The antibody covers a patch of a YCII-related domain-containing protein from Actinomycetota, where a helical stretch meets neighbouring strands and a loop. The surface mixes aromatic side chains with charged ones.

Target: MKYMLLIHSDMQRWDSLGEEGRRQLYADYDVLHAHVESTGYLVDASPLAAPDVATTVRVRGGEVLVTDGPFAETKEHLAGYYLLDCPDLDAALDVARRIPDARLGSVEVRPLRTFH

Starting antibody Fv: VH: EVQLQQSGPELVKPGASVKISCKASGYNLTNNRINWVKQSHGKSLEWIGDISQNSDVTSYNQKFKARATLTVDKSSSTAYMELRSLTSEDSAVYYCVKNHGGFFFFLGNAVWGTGTTVTVSS VL: DIVMTQSPASLAVSLGQRATISCRASKSVRFFGHLYLHWYQQKPGQPPKLLIYLEPNDYSGVPVRFSGSGSGTDFTLNIHPVEEEDVATYYCQHNVYGIPTFGSGTKLEIK

Modelled complex:
């Protein structure tokens, strides 16, 4: 079953990482990526650019509205994603808890919708 | 667009201090980090440190940590680098470099300052 | 720390020919599946300009005569065909951990 893991990070907490904190975060991601590779679950993953380069499109009353920035101003912003194909939710949650940004924000785990 | 205007050239004596400014123009929705880089004449570029525009958290190259101080004035969008106890080895061009603040520290949109020449002479 | 070793220190190439510049990192510059290695061009009296951004997903914004290639530790910049405006010093740079670290530079001249 496929699960989307959405990394939402607190920009202030991220930004407050000094040199040692940055090195540790990168090392923790290396450990995570080795684990995810060993499971065979990974379909796709990428970090995303900063929210300030996002563009939001809305259509209201037939009018197209294009604005700079993410769809909402929040304390936590979408920072990246993983798409997994794994046996069940528990397997997805095991990966999610290993994502270092779970302690700098949150990881939202959402199954892909299935249709029959 | 974002532009980084640096203060003008400095001529200083050995043992003195210098404080270089880097003023940003333009606006972004997120944090930025200001990096400082030294380039001696005809030589490679050397990272001095960086500072968060939002939290004032600093990181320093160990080589400069004892003599460098990075600060930010948020109200004027100006970053500063102070370098103390100058010697002739500090004669160089100093650049500020602004990244978009962001996750995973991408430099894909880095903006370089105009450069500040520091000459240390007796 | 990840040390950058760049070669050659200088290179003279005829107009229209190929220039090849090498860069080696002491450790992998891969993070989150992407290579955090870049190439800069610097002309005298100017700040460095970003020339090549190496990332597995996308290269953009550079003339086609410039191309970057590499693996986690070994990288090359190719310039083909070399034009007069390409006379500059070229630097490789990584930013693993968000810390910019530069190679020693390669000065390109027309012979």
């Amino acid at each position: 079953m496929k699960y989307m893991l959405l990394i939402h990070s607190d920009m202030q907490r991220w930004d407050s990482l000094g040199e040692e904190g940055r090195r540790q975060l990168y090392a923790d991601y290396d450990v995570l990526h080795a684990h995810v590779e060993s499971t065979g679950y990974l379909v796709d993953a990428s970090p995303l650019a900063a929210p300030d380069v996002a563009t939001t499109v809305r259509v209201r009353g037939g009018e197209v509205l294009v604005t700079d920035g993410p769809f909402a101003e929040t304390k936590e912003h979408l920072a990246g994603y993983y798409l997994l194909d794994c046996p069940d939710l528990d397997a997805a949650l095991d990966v999610a808890r290993r994502i270092p940004d779970a302690r700098l924000g949150s990881v939202e785990v959402r199954p892909l919708r299935t249709f029959h | 667009e974002v532009q980084l205007q640096q203060s003008g050239p400095e001529l200083v004596k050995p043992g003195a201090s210098v404080k270089i400014s880097c003023k940003a123009s333009g606006y972004n929705l997120t944090n930025n980090r200001i990096n400082w880089v030294k380039q001696s004449h005809g030589k490679s570029l050397e990272w001095i440190g960086d500072i968060s525009q939002n939290s004032d958290v600093t990181s320093y190259n160990q080589k400069f940590k004892a003599r460098a101080t990075l600060t930010v004035d948020k109200s004027s969008s100006t970053a500063y680098m102070e370098l103390r106890s100058l010697t002739s080895e500090d004669s160089a061009v100093y650049y500020c470099v602004k990244n978009h603040g962001g996750f995973f520290f991408f430099l894909g949109n880095a903006v370089w300052g105009t450069g500040t020449t520091v000459t240390v002479s007796s | 720390d990840i040390v950058m070793t760049q070669s050659p220190a200088s290179l003279a190439v005829s107009l229209g020919q190929r220039a090849t510049i090498s860069c080696r990192a002491s450790k992998s510059v891969r993070f989150f599946g992407h290579l955090y290695l870049h190439w800069y061009q610097q002309k005298p009296g100017q700040p460095p300009k970003l020339l090549i951004y190496l990332e597995p997903n996308d290269y953009s914004g550079v003339p086609v005569r410039f191309s970057g290639s590499g693996s986690g530790t070994d990288f090359t910049l190719n310039i083909h065909p070399v034009e007069e405006e390409d006379v500059a010093t070229y630097y490789c740079q990584h930013n693993v951990y968000g810390i910019p670290t530069f190679g020693s530079g390669t000065k390109l001249e027309i012979k």

The structures are predictions, and every verdict comes from computation rather than experiment. Numbering runs sequentially along each chain, and residues without a heavy-chain or light-chain label belong to the target. Each step is compared with the baseline, the best design so far.

## Step 1

Heavy-chain D50->H replaces a salt-bridge partner of R22, and light-chain F31->Y alters a ring resting on Y26 and Y29. The variant is predicted to bind much more weakly, with no reliable pose. Losing the charge pair is a plausible cause, though the added hydroxyl could also matter.

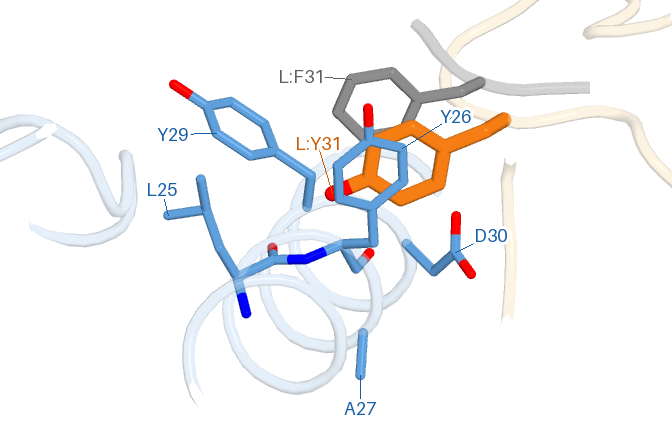
Light-chain F31->Y overlaid on the earlier pose near Y26 and Y29, with the old side chain gray, the new one orange and target residues blue. Here and below, any dashes link polar atoms that lie close in one sampled model; some don't hold up in repeat predictions, and the text doesn't count them.

## Step 2

Light-chain F31->E changes that same ring, while light-chain G98->R replaces a glycine grazing R22 and Y26. This pair falls far behind in the prediction and finds no convincing placement. Both may bring like charges together: glutamate near D30, arginine near R22.

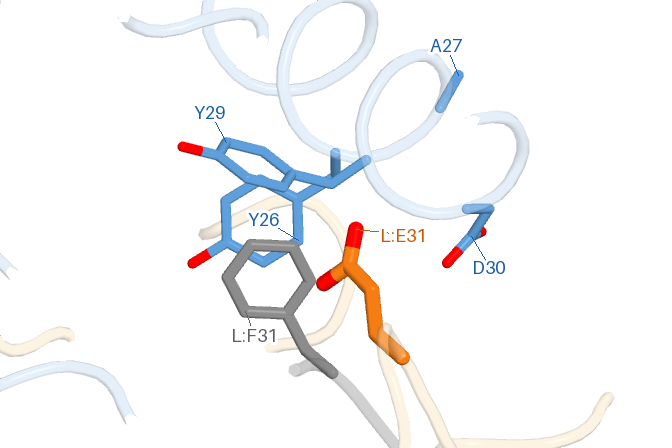
Light-chain F31->E overlaid on the earlier pose near Y26, Y29 and D30.

## Step 3

Heavy-chain S52->Y replaces a serine hydrogen-bonded to D15, and heavy-chain F105->L a ring against W14 and R22. Predicted binding is far worse, and the pose is uncertain. Tyrosine may crowd the serine's spot, and leucine lacks a flat face for arginine.

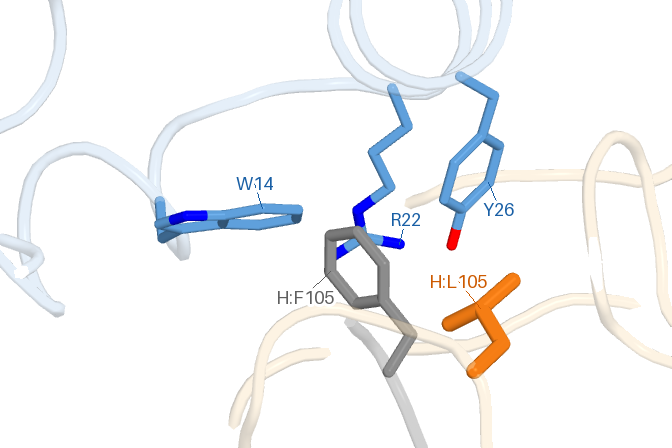
Heavy-chain F105->L near W14 and R22.

## Step 4

Heavy-chain F104->L changes a residue that contacts W14, Y29, P47 and A79 and hydrogen-bonds to Y26 through its backbone. Light-chain G98->R, beside R22 and Y26, accompanies it. The design comes out far behind in the prediction, without a dependable pose. Leucine may underfill the pocket, but the arginine is a suspect too.

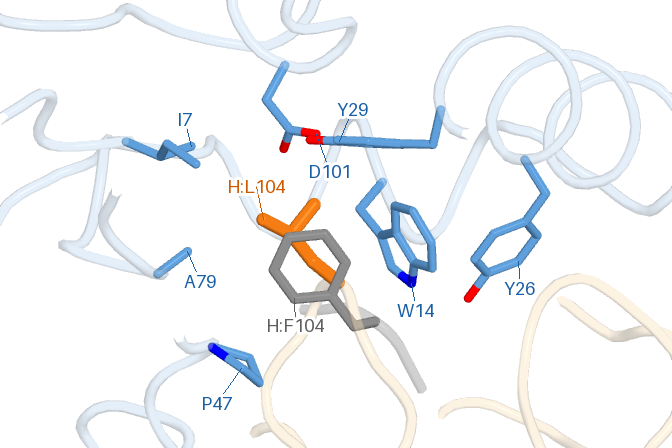
Heavy-chain F104->L among W14, Y26, Y29 and P47.

## Step 5

Heavy-chain N31->Y enlarges a residue touching M11, and heavy-chain V57->A trims one touching S16. The result is predicted to bind more tightly. The tyrosine keeps M11 and reaches A50, P51 and D52, while the alanine only brushes D15 and S16. Broader coverage of the target's loop probably explains the gain, though the substitutions are not tested apart. Both enter the baseline.

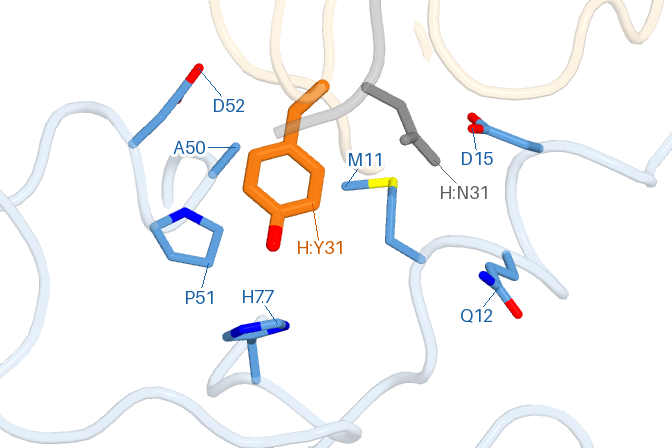
Heavy-chain N31->Y beside M11, A50, P51 and D52.

## Step 6

Heavy-chain A57->D changes that alanine near D15 and S16. Heavy-chain S59->T alters a serine that lies against G18 and hydrogen-bonds to the E19 backbone. The pair is predicted to bind much worse, leaving no trustworthy pose. D15 may repel the aspartate, or threonine's branch may fit poorly.

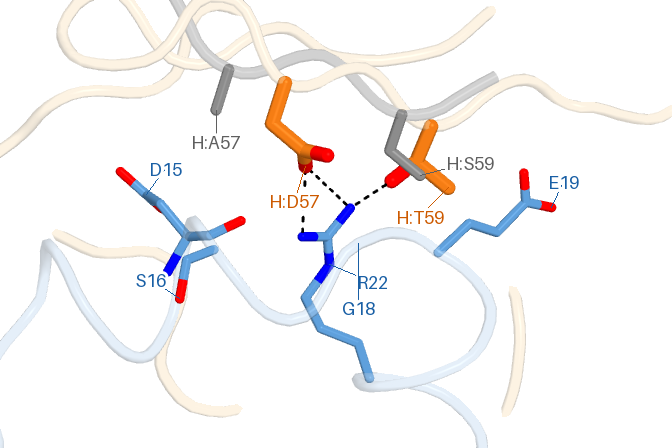
Heavy-chain S59->T and A57->D near D15, S16, G18 and E19.

## Step 7

Heavy-chain F103->Q replaces a ring nestled among S9, M11, W14, H77 and A79, and heavy-chain F105->P replaces the one against W14 and R22. Binding is predicted to be weaker. Glutamine keeps M11 and W14 and hydrogen-bonds to D15, proline merely skims Y26, and heavy-chain F104 loses W14. The new bond apparently cannot repay the lost packing.

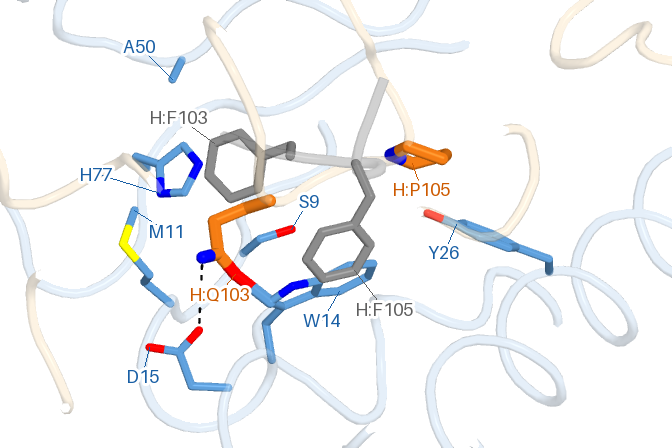
Heavy-chain F103->Q and F105->P near M11, W14, D15 and Y26.

## Step 8

Heavy-chain F103->L revisits the pocket by M11 and W14, while light-chain F31->M replaces the ring on Y26, Y29 and H33. The prediction puts this variant far behind and cannot place it reliably. Both replacements are hydrophobic, suggesting that ring shape matters at one or both sites.

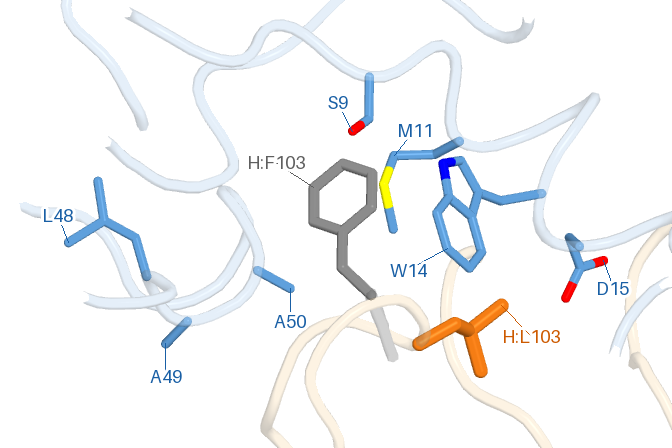
Heavy-chain F103->L near S9, M11 and W14.

## Step 9

Heavy-chain F105->S removes the ring against W14 and R22, and light-chain Y97->K the one against R23 and Y26. This design is predicted to bind worse. Lysine forms a salt bridge with D30, but serine hardly reaches Y26, and light-chain G98 loses its backbone hydrogen bond to R22. Again, lost aromatic packing seems to outweigh a polar gain.

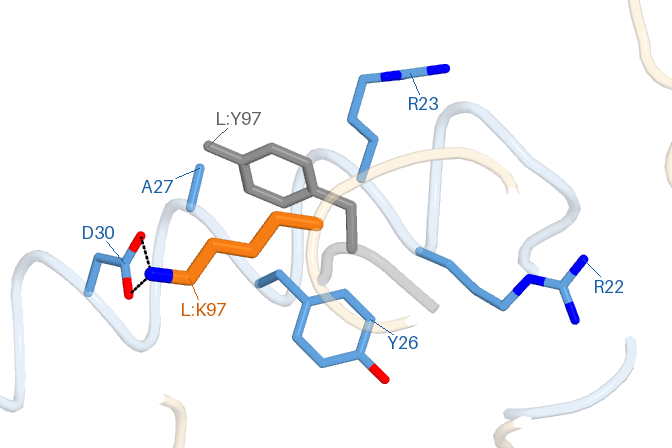
Light-chain Y97->K near R23, Y26 and D30.

## Step 10

Heavy-chain S52->L replaces the serine bonded to D15, and light-chain H34->K a histidine grazing A45 and S46. The pair comes out behind in the prediction. Lysine hydrogen-bonds to the A45 backbone, while leucine touches D15 but cannot bond to it. As in step 3, that site may favor a small polar residue.

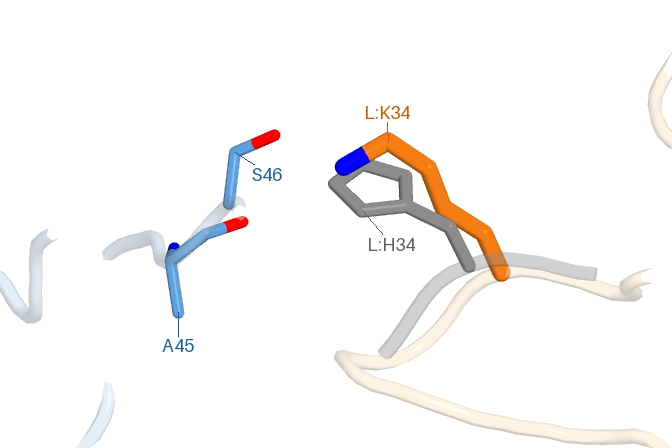
Light-chain H34->K beside A45 and S46.

## Step 11

Light-chain V96->R replaces a valine with no consistent contact in the baseline. Light-chain G98->M adds a side chain where the backbone hydrogen-bonds to R22. Together they are predicted to bind better. Arginine lies against Y26 and forms a salt bridge with D30. Methionine keeps the backbone bond and contacts W14, R22 and Y26, although heavy-chain F105 loses W14.

Light-chain position 98 evidently has room, so the earlier arginine's trouble there may have been its charge. Either substitution could drive the gain, and both join the baseline.

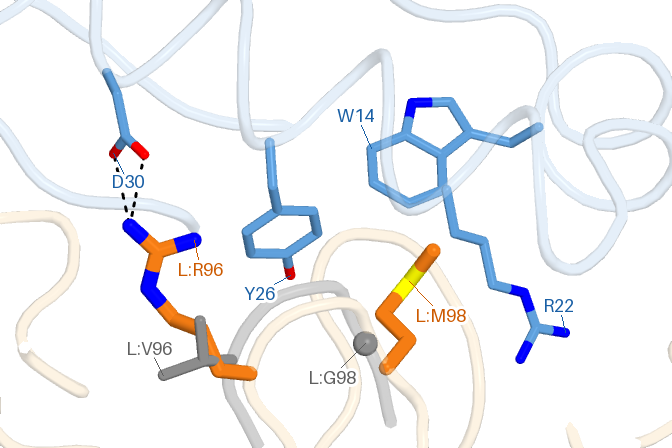
Light-chain G98->M and V96->R with W14, R22, Y26 and D30.

## Step 12

Heavy-chain Y31->P replaces the tyrosine that spans M11, A50, P51 and D52 and bonds to D52 through its backbone. Heavy-chain G102->N changes a glycine just reaching M11 and A50. Much weaker binding is predicted. Neither new residue holds a contact, and heavy-chain H100 loses A50 and its hydrogen bond to D52. Proline has neither an aromatic ring nor a backbone NH, which may loosen the hold on this loop.

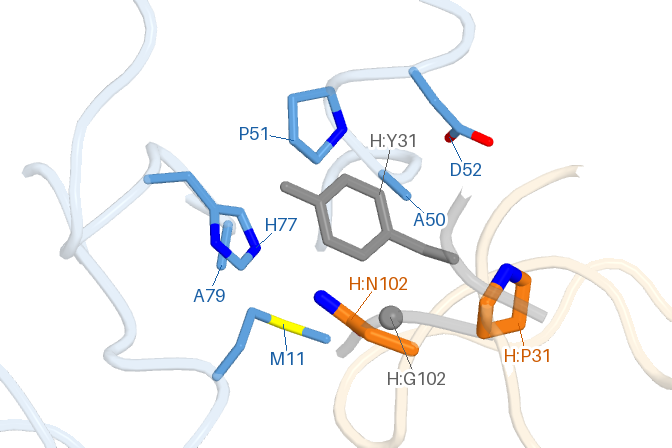
Heavy-chain Y31->P and G102->N near M11, A50, P51 and D52.

## Step 13

Heavy-chain D50->Y replaces the salt-bridge partner of R22. Light-chain F32->Q replaces a ring touching Y29, H33, A45, S46, P47 and Y82. The variant lands far behind in the prediction, with no credible pose. Losing either the charge pair or the broad packing could account for that.

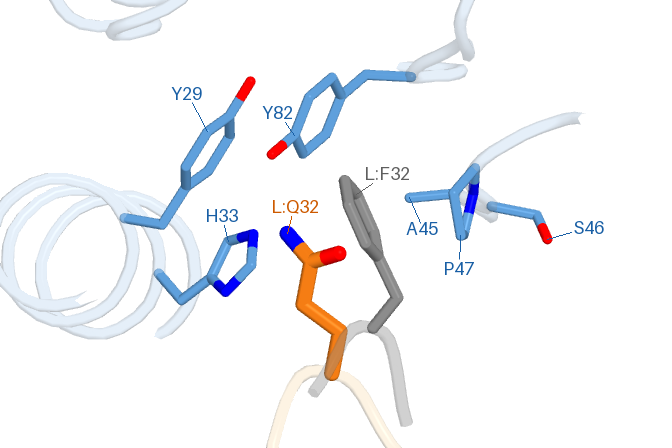
Light-chain F32->Q overlaid on the earlier pose near Y29, H33, P47 and Y82.

## Step 14

Heavy-chain S55->N changes a serine hydrogen-bonded to D15, and light-chain Y36->W a tyrosine brushing P47. The prediction puts this design ahead. Asparagine hydrogen-bonds to S16 and to Q12's side chain and backbone, while heavy-chain N54 picks up D15. This richer network is the likelier explanation, since tryptophan makes no lasting contact, though an indirect effect is possible. Both are carried into the baseline.

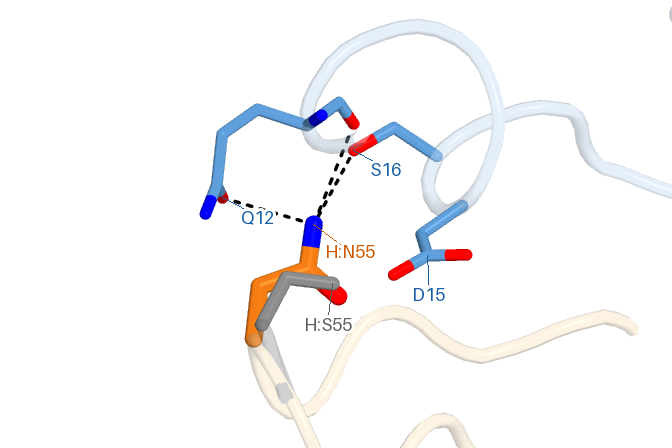
Heavy-chain S55->N with Q12, D15 and S16.

## Step 15

Heavy-chain H100->N replaces a histidine that lies against A50, D52 and V53 and hydrogen-bonds to D52. Light-chain Y97->Q removes the ring on R23 and Y26. The variant is predicted to bind more weakly. Both amides make only glancing contact, and heavy-chain T30 and Y31 lose their backbone bonds to D52. The smaller side chains probably leave both patches underpacked.

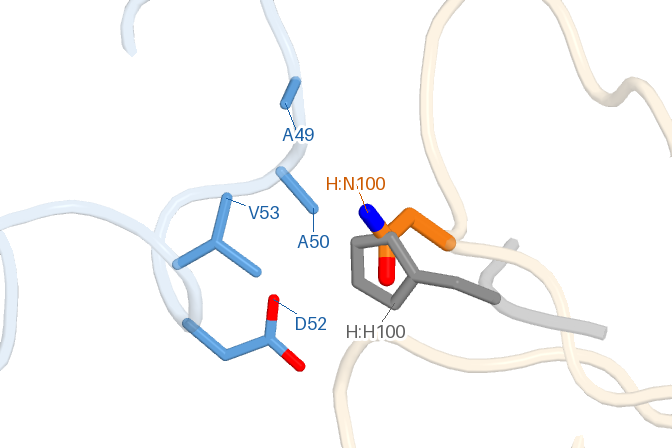
Heavy-chain H100->N near A50, D52 and V53.

## Step 16

Heavy-chain L29->F enlarges a leucine touching V53. Light-chain R96->Y replaces the arginine that lies on Y26 and pairs with D30. Predicted binding is worse. Tyrosine keeps Y26 but offers D30 a hydrogen bond in place of the salt bridge. Phenylalanine loses V53, and heavy-chain T30 and Y31 let go of D52 and A50 respectively. Either change could be responsible.

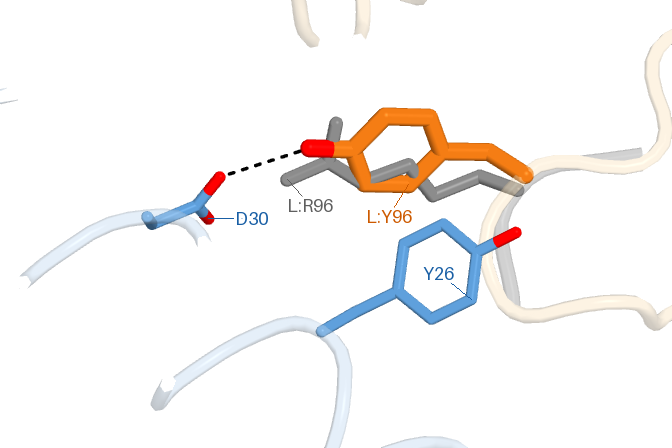
Light-chain R96->Y beside Y26 and D30.

## Step 17

Heavy-chain L29->F, at the V53 contact, now comes with light-chain Y97->N, which replaces the ring on R23 and Y26. The pair finishes behind in the prediction. Asparagine keeps only Y26, and the same losses at V53, D52 and A50 recur, suggesting that phenylalanine disturbs its heavy-chain loop.

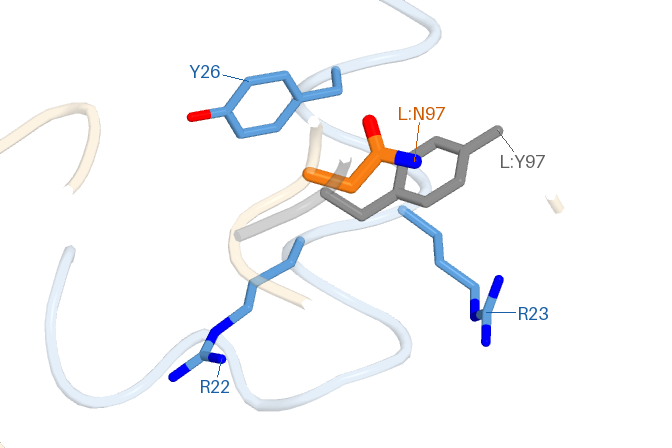
Light-chain Y97->N near R22, R23 and Y26.

## What the predictions favor

The best design is the baseline from step 14, predicted to bind far more tightly than the start and with a confidently modelled interface. It carries heavy-chain N31->Y, S55->N and V57->A, plus light-chain Y36->W, V96->R and G98->M.

Final design: VH: EVQLQQSGPELVKPGASVKISCKASGYNLTYNRINWVKQSHGKSLEWIGDISQNNDATSYNQKFKARATLTVDKSSSTAYMELRSLTSEDSAVYYCVKNHGGFFFFLGNAVWGTGTTVTVSS VL: DIVMTQSPASLAVSLGQRATISCRASKSVRFFGHLWLHWYQQKPGQPPKLLIYLEPNDYSGVPVRFSGSGSGTDFTLNIHPVEEEDVATYYCQHNRYMIPTFGSGTKLEIK

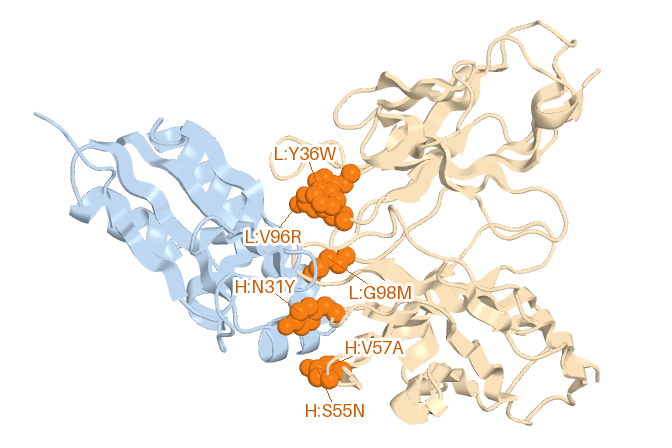
The final complex, with the target pale blue, the antibody pale orange and side chains that differ from the start as orange spheres.

Because substitutions come in pairs, preferences at single positions are inferences. The predictions favor an aromatic core: heavy-chain F103, F104 and F105 over M11, W14, R22, Y26 and Y29, with light-chain F31, F32 and Y97 extending the cover to R23, H33 and P47. Neutral, flexible light-chain M98 fits among W14, R22 and Y26.

Around that core, they favor opposite charges, with heavy-chain D50 facing R22, heavy-chain R33 facing D15 and light-chain R96 facing D30. Compact hydrogen-bonding residues such as heavy-chain S52, N54 and N55 suit Q12, D15 and S16. The loop from A50 to V53 is best held by rings at heavy-chain Y31 and H100, with leucine at heavy-chain 29.

The predictions argue against placing like charges near R22, D15 or D30, putting bulk at heavy-chain 52, or giving up a well-packed ring, even for a new hydrogen bond or salt bridge.